# Reading an interface: a nanobody against an AraC family regulator

The target is an AraC family transcriptional regulator from Candidatus Methanomassiliicoccus intestinalis, possibly a single domain of it.

Target sequence: MKELTDDEKYNAIVNRNKKYDGVFWFCAKASECYCMPSCKARTPMRQNIRYFDTQVEAQAAGYRPCKRCRPDKFISNPDKKWY

Starting nanobody: QVQLVESGGGLVQAGGSLRLSCAVSGRTRYLLGNGWFRQAPGKEREFVAGISVSGTGVYVADSAKGRFTISRDNAKNSVYLQMDSLKPEDTALYYCAALISTRGGLLRDDNGRLYWGQGTQVTVSS

Predicted starting complex, target first:
């Protein structure tokens, strides 16, 4: 599996590309929630974005699922092990 | 690197309480948060609760919501899981985890990595 670069992740967020939903997650550093790339919320400034390879990693950092894009309701393909 | 040592597990009657502690030491500069996870025999490890490094962000899994409270004391470099109204199905090996991010190592393998303690056993009898 080819891992995504930071540029690829950022472009997915800017374009709200649903292809990347369930592939990675992100948050703004000051927010209390994490999102999927297709989220309709305003895109954070790039330097304020933090990426997560798994949903559980975001949750372990204390982030809640975004109420707009509802990553907690997304049926994901768990390609990566978090343990 | 980072070290995590859990304590506070034990045998308790259903309806009882336990407080788990996790001492966090080593390289914590890039700590994003801490989580509690658990694994019962024959089951996959599951998320229980997470807390941000500042202590203001908290998320608790549905199975533990209203019964378990995660907190931290950064002066003591410790994370806690207060477990109340315990049930036999809470019986598991409980793991503390740290999520560490390295900005200078924002390569794929170094971004947002979980580190684990050895776990502390919680056994709830009916």

Every structure and binding effect here is computed, not measured in a laboratory. Numbering is sequential along each chain and follows no antibody scheme. Target residues are called "target", and all others are the binder's.

The site centres on a helix, target V56 to A61. CDR1 and CDR2 form backbone hydrogen bonds with its end and the following loop, target G62 to P65. CDR3 leans on target F52 and E57, while framework R45 and W116 meet target W82 and Y83. Each candidate is built from the best design so far, called the parent.

## CDR2 and its neighbours

Problem: Is there a binding penalty for I51→P, G57→E and R108→N?

Solution: Yes, a large predicted one. I51 and G57 graze target G62 in the parent, and R108 has no steady partner. The candidate cannot be placed reliably. Proline removes a backbone hydrogen-bond donor and may distort CDR2.

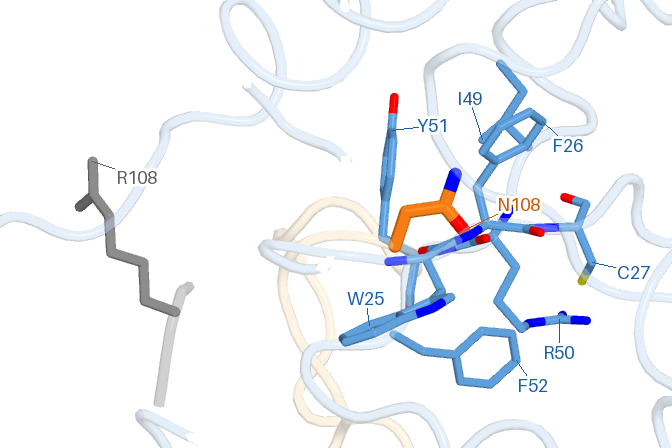
R108→N on the parent's pose near target W25 and R50, with the old side chain gray, the new one orange and target residues blue. The close-ups each come from a single predicted structure, whose polar contacts are dashed; the discussion ignores those that don't recur across predictions.

Problem: Imagine the parent with G50→E and Y59→F. How does affinity compare?

Solution: It is predicted to be far lower, with no dependable pose. G50 skims target Q59, A60 and G62, perhaps leaving no room for glutamate. Y59 lies against target Q59, R64 and P65, so its lost hydroxyl could also matter.

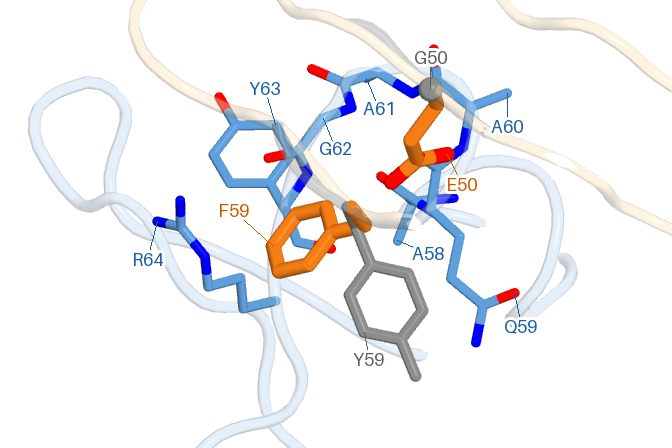
G50→E and Y59→F on the parent's pose, beside target Q59 to R64.

Problem: Are N34→Y and D109→N tolerated without loss of affinity?

Solution: No, predicted affinity falls sharply. Position 34 keeps its backbone hydrogen bond to target A60, previously unengaged position 109 reaches target D6, and L107 meets target K29. These contacts do not explain the loss.

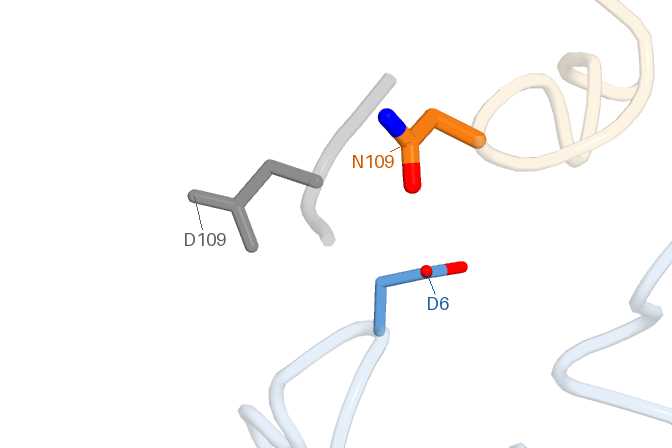
D109→N beside target D6, with the parent laid onto the candidate's pose.

Problem: Do L32→W, G35→F and Y59→D carry a penalty?

Solution: Yes, a heavy one in the model, and placement becomes uncertain. L32 rests on target R50 and G35 brushes target A60, so large rings may crowd both spots. Aspartate also removes the ring that covers target R64 and P65.

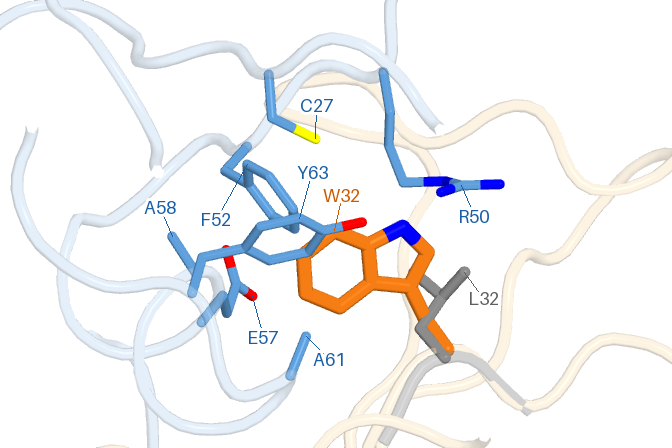
L32→W on the parent's pose, near target R50, F52 and Y63.

## CDR3 and the flanking loops

Problem: Suppose only L106→W, R108→P and G112→N change. Where does affinity go?

Solution: Far down, by prediction. The binder docks differently: previously unengaged positions 106 and 108 meet target M1 and Y20, and position 112 drifts from target E57 to N77. Proline may reshape CDR3.

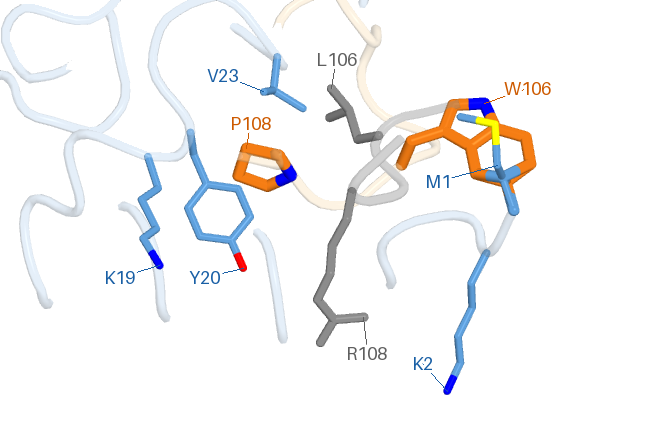
L106→W and R108→P near target M1 and Y20, with the parent laid onto the candidate's pose.

Problem: Can the binder accept S52→I, L99→H and D109→Y?

Solution: No, computed affinity drops steeply and no convincing pose emerges. In the parent, S52 bonds to target A61 backbone to backbone, L99 covers target F52, E57 and A61, and D109 is free. Branching at 52 or polarity at 99 could disturb that fit.

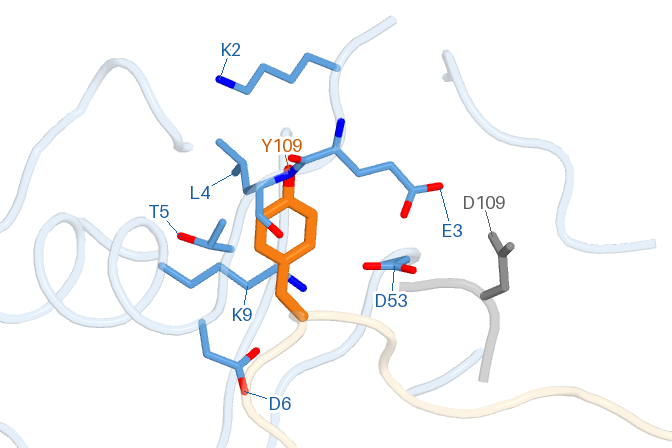
D109→Y on the parent's pose, near target E3 to D6.

Problem: Is there a cost to I51→T and Y59→E?

Solution: Yes, a large predicted cost, with the pose unresolved. Threonine makes a lightly contacting position more polar. Glutamate might seem suited to target R64, but probably cannot replace tyrosine's broad surface.

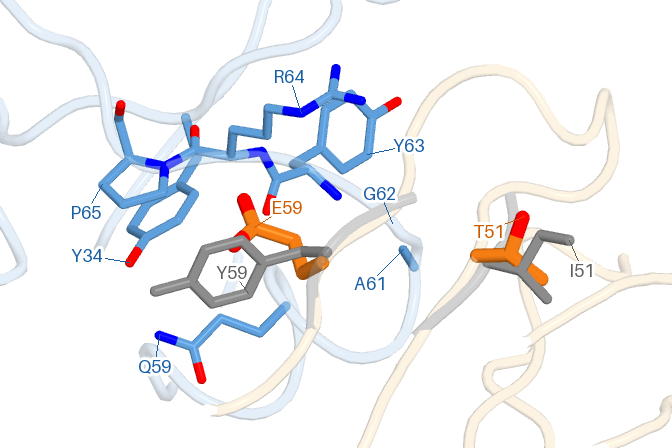
I51→T and Y59→E on the parent's pose, near target G62, R64 and P65.

Problem: Picture the parent with L32→H and D109→E. How does it compare?

Solution: Expected affinity is much lower, and the binder finds no reliable position. D109 has no steady contact to lose, which casts suspicion on replacing the leucine against target R50, though neither change is tested alone.

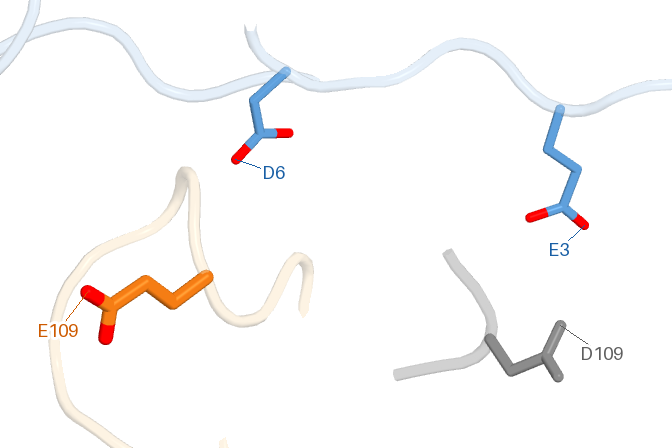
D109→E on the parent's pose, near target E3 and D6.

Problem: Does affinity survive G35→L, V58→S and R108→Y?

Solution: No, the predicted loss is large and the pose uncertain. V58 bonds to target G62 and R64 through its backbone, which serine retains, and R108 is unengaged. Leucine crowding target A60 is a plausible cause.

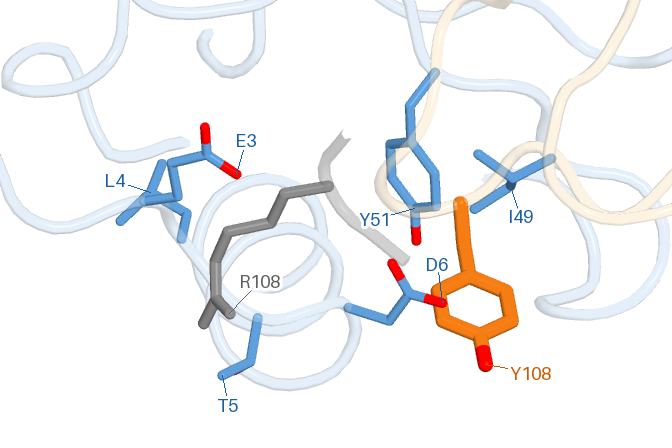
R108→Y on the parent's pose, near target L4, I49 and Y51.

## Around the target helix

Problem: Is any penalty attached to Y30→G, V58→S and L114→F?

Solution: None; the prediction is a bonus, and this candidate becomes the parent. L114 meets only target E57, whereas F114 also covers target V56, A60 and W82, plausibly filling a hydrophobic patch. Position 30 stays unengaged, and S58 keeps the bond to target G62 but loses that to target R64. Elsewhere, N111 gains a hydrogen bond to target D53 and L99 leaves target F52.

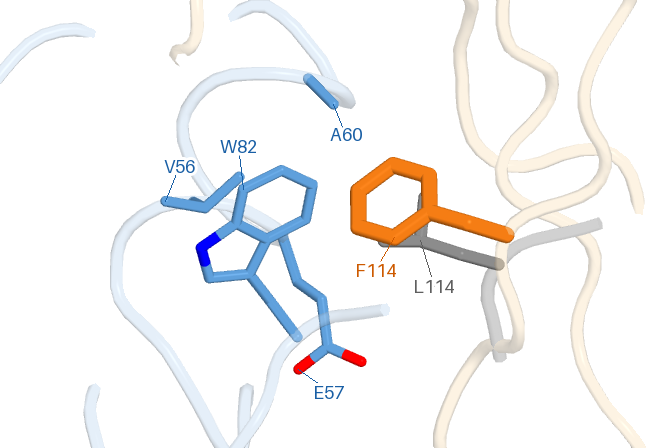
L114→F among target V56, E57, A60 and W82.

Problem: Imagine adding G57→R, N111→K and G112→L. How does affinity respond?

Solution: Predicted affinity rises, and these substitutions are carried forward. Both glycines make only glancing contact. R57 now lies along target E32, G62 and Y63, hydrogen-bonding to target Y63 and the target A61 backbone, while L112 covers target F52 and E57. K111 trades a hydrogen bond for salt bridges with target E3 and D53. Any of them could contribute.

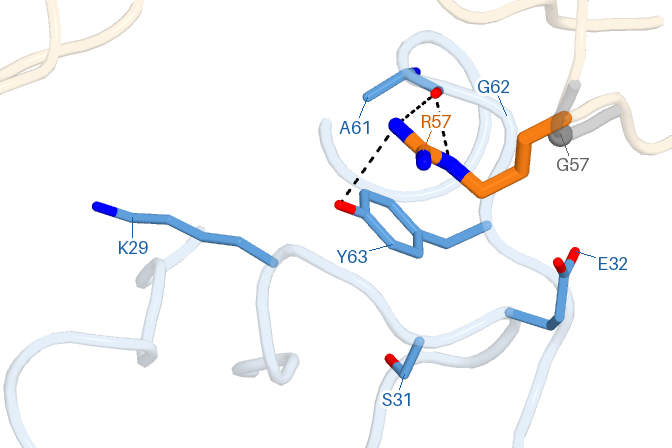
G57→R among target E32, A61, G62 and Y63.

Problem: Are G33→T, G50→L and I51→V tolerated?

Solution: No, modelled affinity collapses and no trustworthy pose remains. All three positions skim target A60 in the parent. Isoleucine to valine is conservative, so added bulk at the glycines seems the likelier trouble.

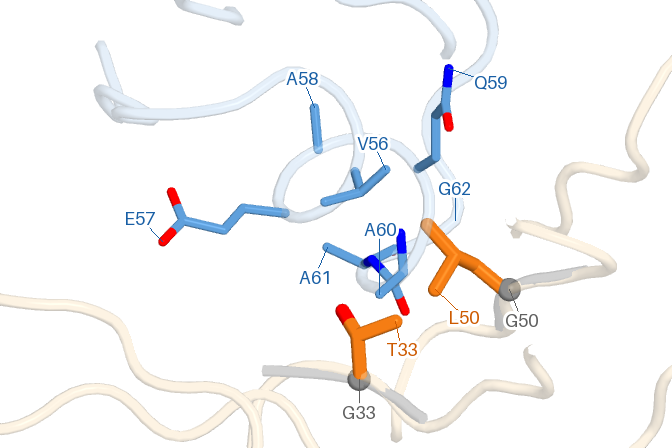
G33→T and G50→L on the parent's pose, beside target V56 to G62.

Problem: Do G35→S, S52→H and L112→F exact a penalty?

Solution: None is predicted, and no bonus either, so the parent stays. S35 sits more closely on target A60, H52 makes a backbone bond to target A61 and meets target Y63, and F112 exchanges target E57 for R50. However, N34 and R57 lose their bonds to the target backbone, perhaps cancelling the gains.

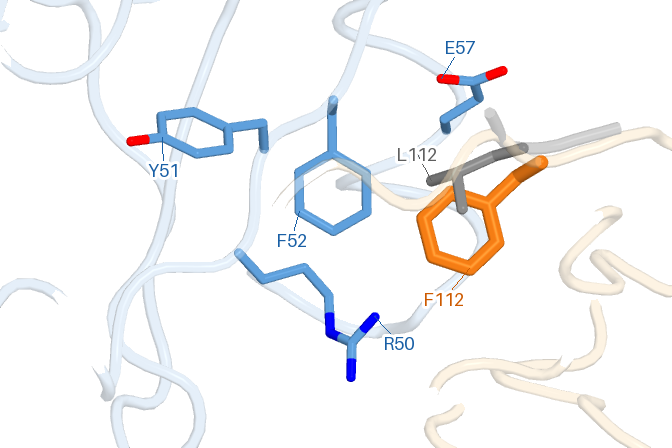
L112→F beside target R50, F52 and E57.

Problem: Consider a version differing only by I51→M and D110→I. How does it compare?

Solution: Predicted affinity is roughly unchanged, and the parent is kept. Position 51 goes from light contact to a backbone bond with target A60, and S52 bonds to target A61. Position 110 merely grazes target D6 instead of R50. Extra backbone bonds evidently do not guarantee a gain.

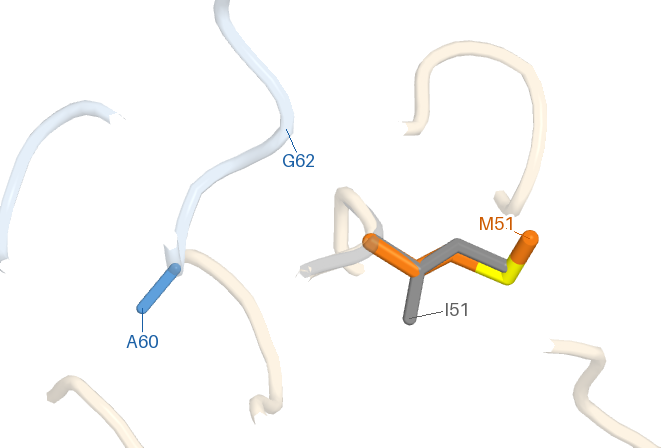
I51→M beside target A60 and G62.

Problem: Can the interface absorb N34→R, L112→A and F114→M?

Solution: No, the computed loss is large. R34 retains the backbone bond to target A60, but A112 gives up target F52 and M114 gives up target W82. L32 also leaves target R50. Thinner hydrophobic coverage is a reasonable explanation.

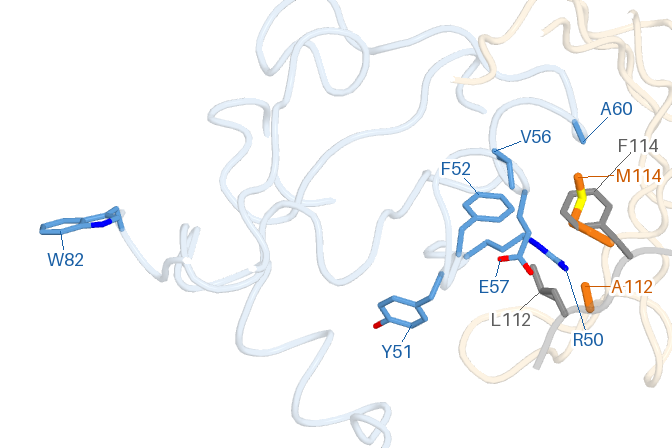
L112→A and F114→M near target F52, V56, E57 and W82.

## The edges of the site

Problem: Is there a price for G50→S and R57→P?

Solution: Yes, a steep predicted one, without a credible pose. Proline cannot reproduce arginine's hydrogen bonds to target A61 and Y63, and even serine may crowd the spot where G50 skims target A60.

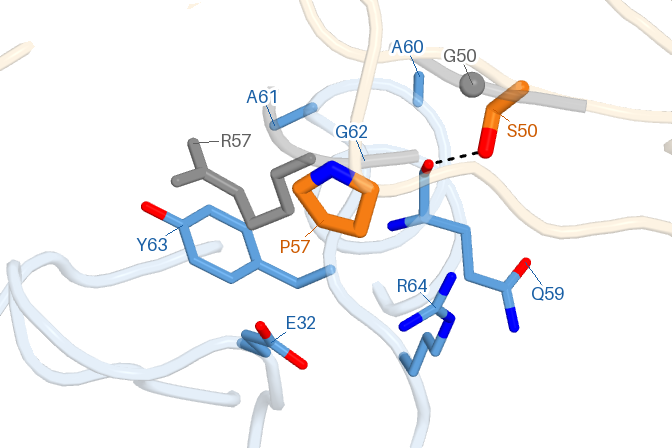
G50→S and R57→P on the parent's pose, near target E32, A60 and Y63.

Problem: Suppose the parent takes R57→Y, L99→M and F114→V. What happens to affinity?

Solution: It is expected to be far lower. Y57 keeps target E32 but loses the hydrogen bonds, V114 no longer reaches target A60 or W82, and K111 loses its salt bridge to target E3. M99 adds contact with target A60 and A61, apparently too little to compensate.

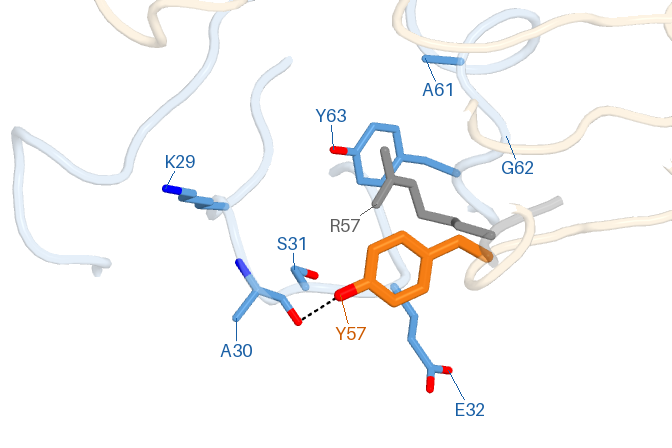
R57→Y near target E32, A61 and Y63.

Problem: Are D109→E and D110→E tolerated?

Solution: Yes, predicted affinity even improves, making this the parent. Glutamate's extra carbon plausibly supplies reach: position 110 goes from grazing target R50 to forming a salt bridge with it. E109 remains near the like charge of target D6, but adds a hydrogen bond to that residue's backbone and contact with target T5. D109→E fared badly alongside L32→H in an earlier parent, so context matters.

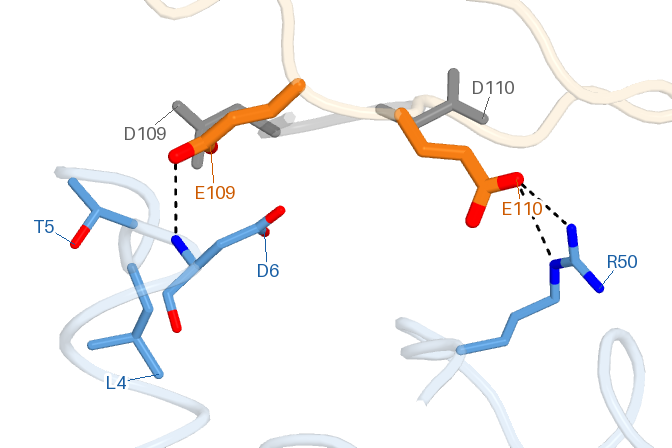
D109→E and D110→E near target T5, D6 and R50.

Problem: Is there a penalty for G33→T and S52→Y?

Solution: Yes, a severe one in the prediction, with no settled pose. Both positions skim target A61 in the parent. Histidine was accommodated at 52, whereas G33→T has fared badly before, so crowding at 33 is the stronger suspicion.

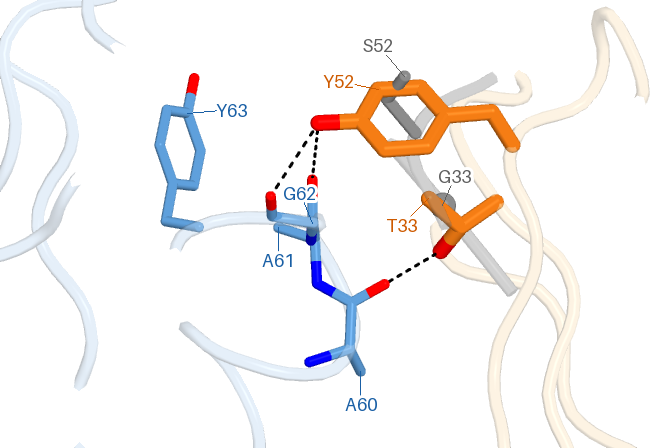
G33→T and S52→Y on the parent's pose, beside target A60 to Y63.

## What this target wants

The best design carries Y30→G, G57→R, V58→S, D109→E, D110→E, N111→K, G112→L and L114→F. It is predicted to bind far better than the start, with a confidently modelled interface.

Final sequence: QVQLVESGGGLVQAGGSLRLSCAVSGRTRGLLGNGWFRQAPGKEREFVAGISVSGTRSYVADSAKGRFTISRDNAKNSVYLQMDSLKPEDTALYYCAALISTRGGLLREEKLRFYWGQGTQVTVSS

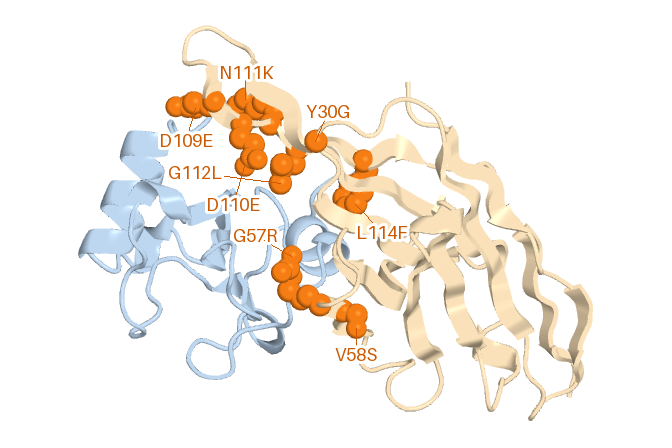
The final complex, with the target pale blue, the binder pale orange and side chains that differ from the start as orange spheres.

The predictions favor substantial hydrophobic side chains around the helix: F114 over target V56, A60 and W82, and leucine or phenylalanine at 112 against target F52. Framework F37, R45 and W116 complete the cover of target W82. L32 rests on target R50, N34 bonds to the target A60 backbone, and Y59 spans target Q59, R64 and P65.

At the edges, they favor long charged side chains: R57 bonding to target A61 and Y63, E109 to the target D6 backbone, and E110 and K111 pairing with target R50 and E3.

They disfavor replacing G33, G50 or Y59, adding more bulk than serine at 35, shrinking 112 or 114, and placing proline at 51, 57 or 108. Because every candidate combines substitutions, these single-position preferences remain inferences.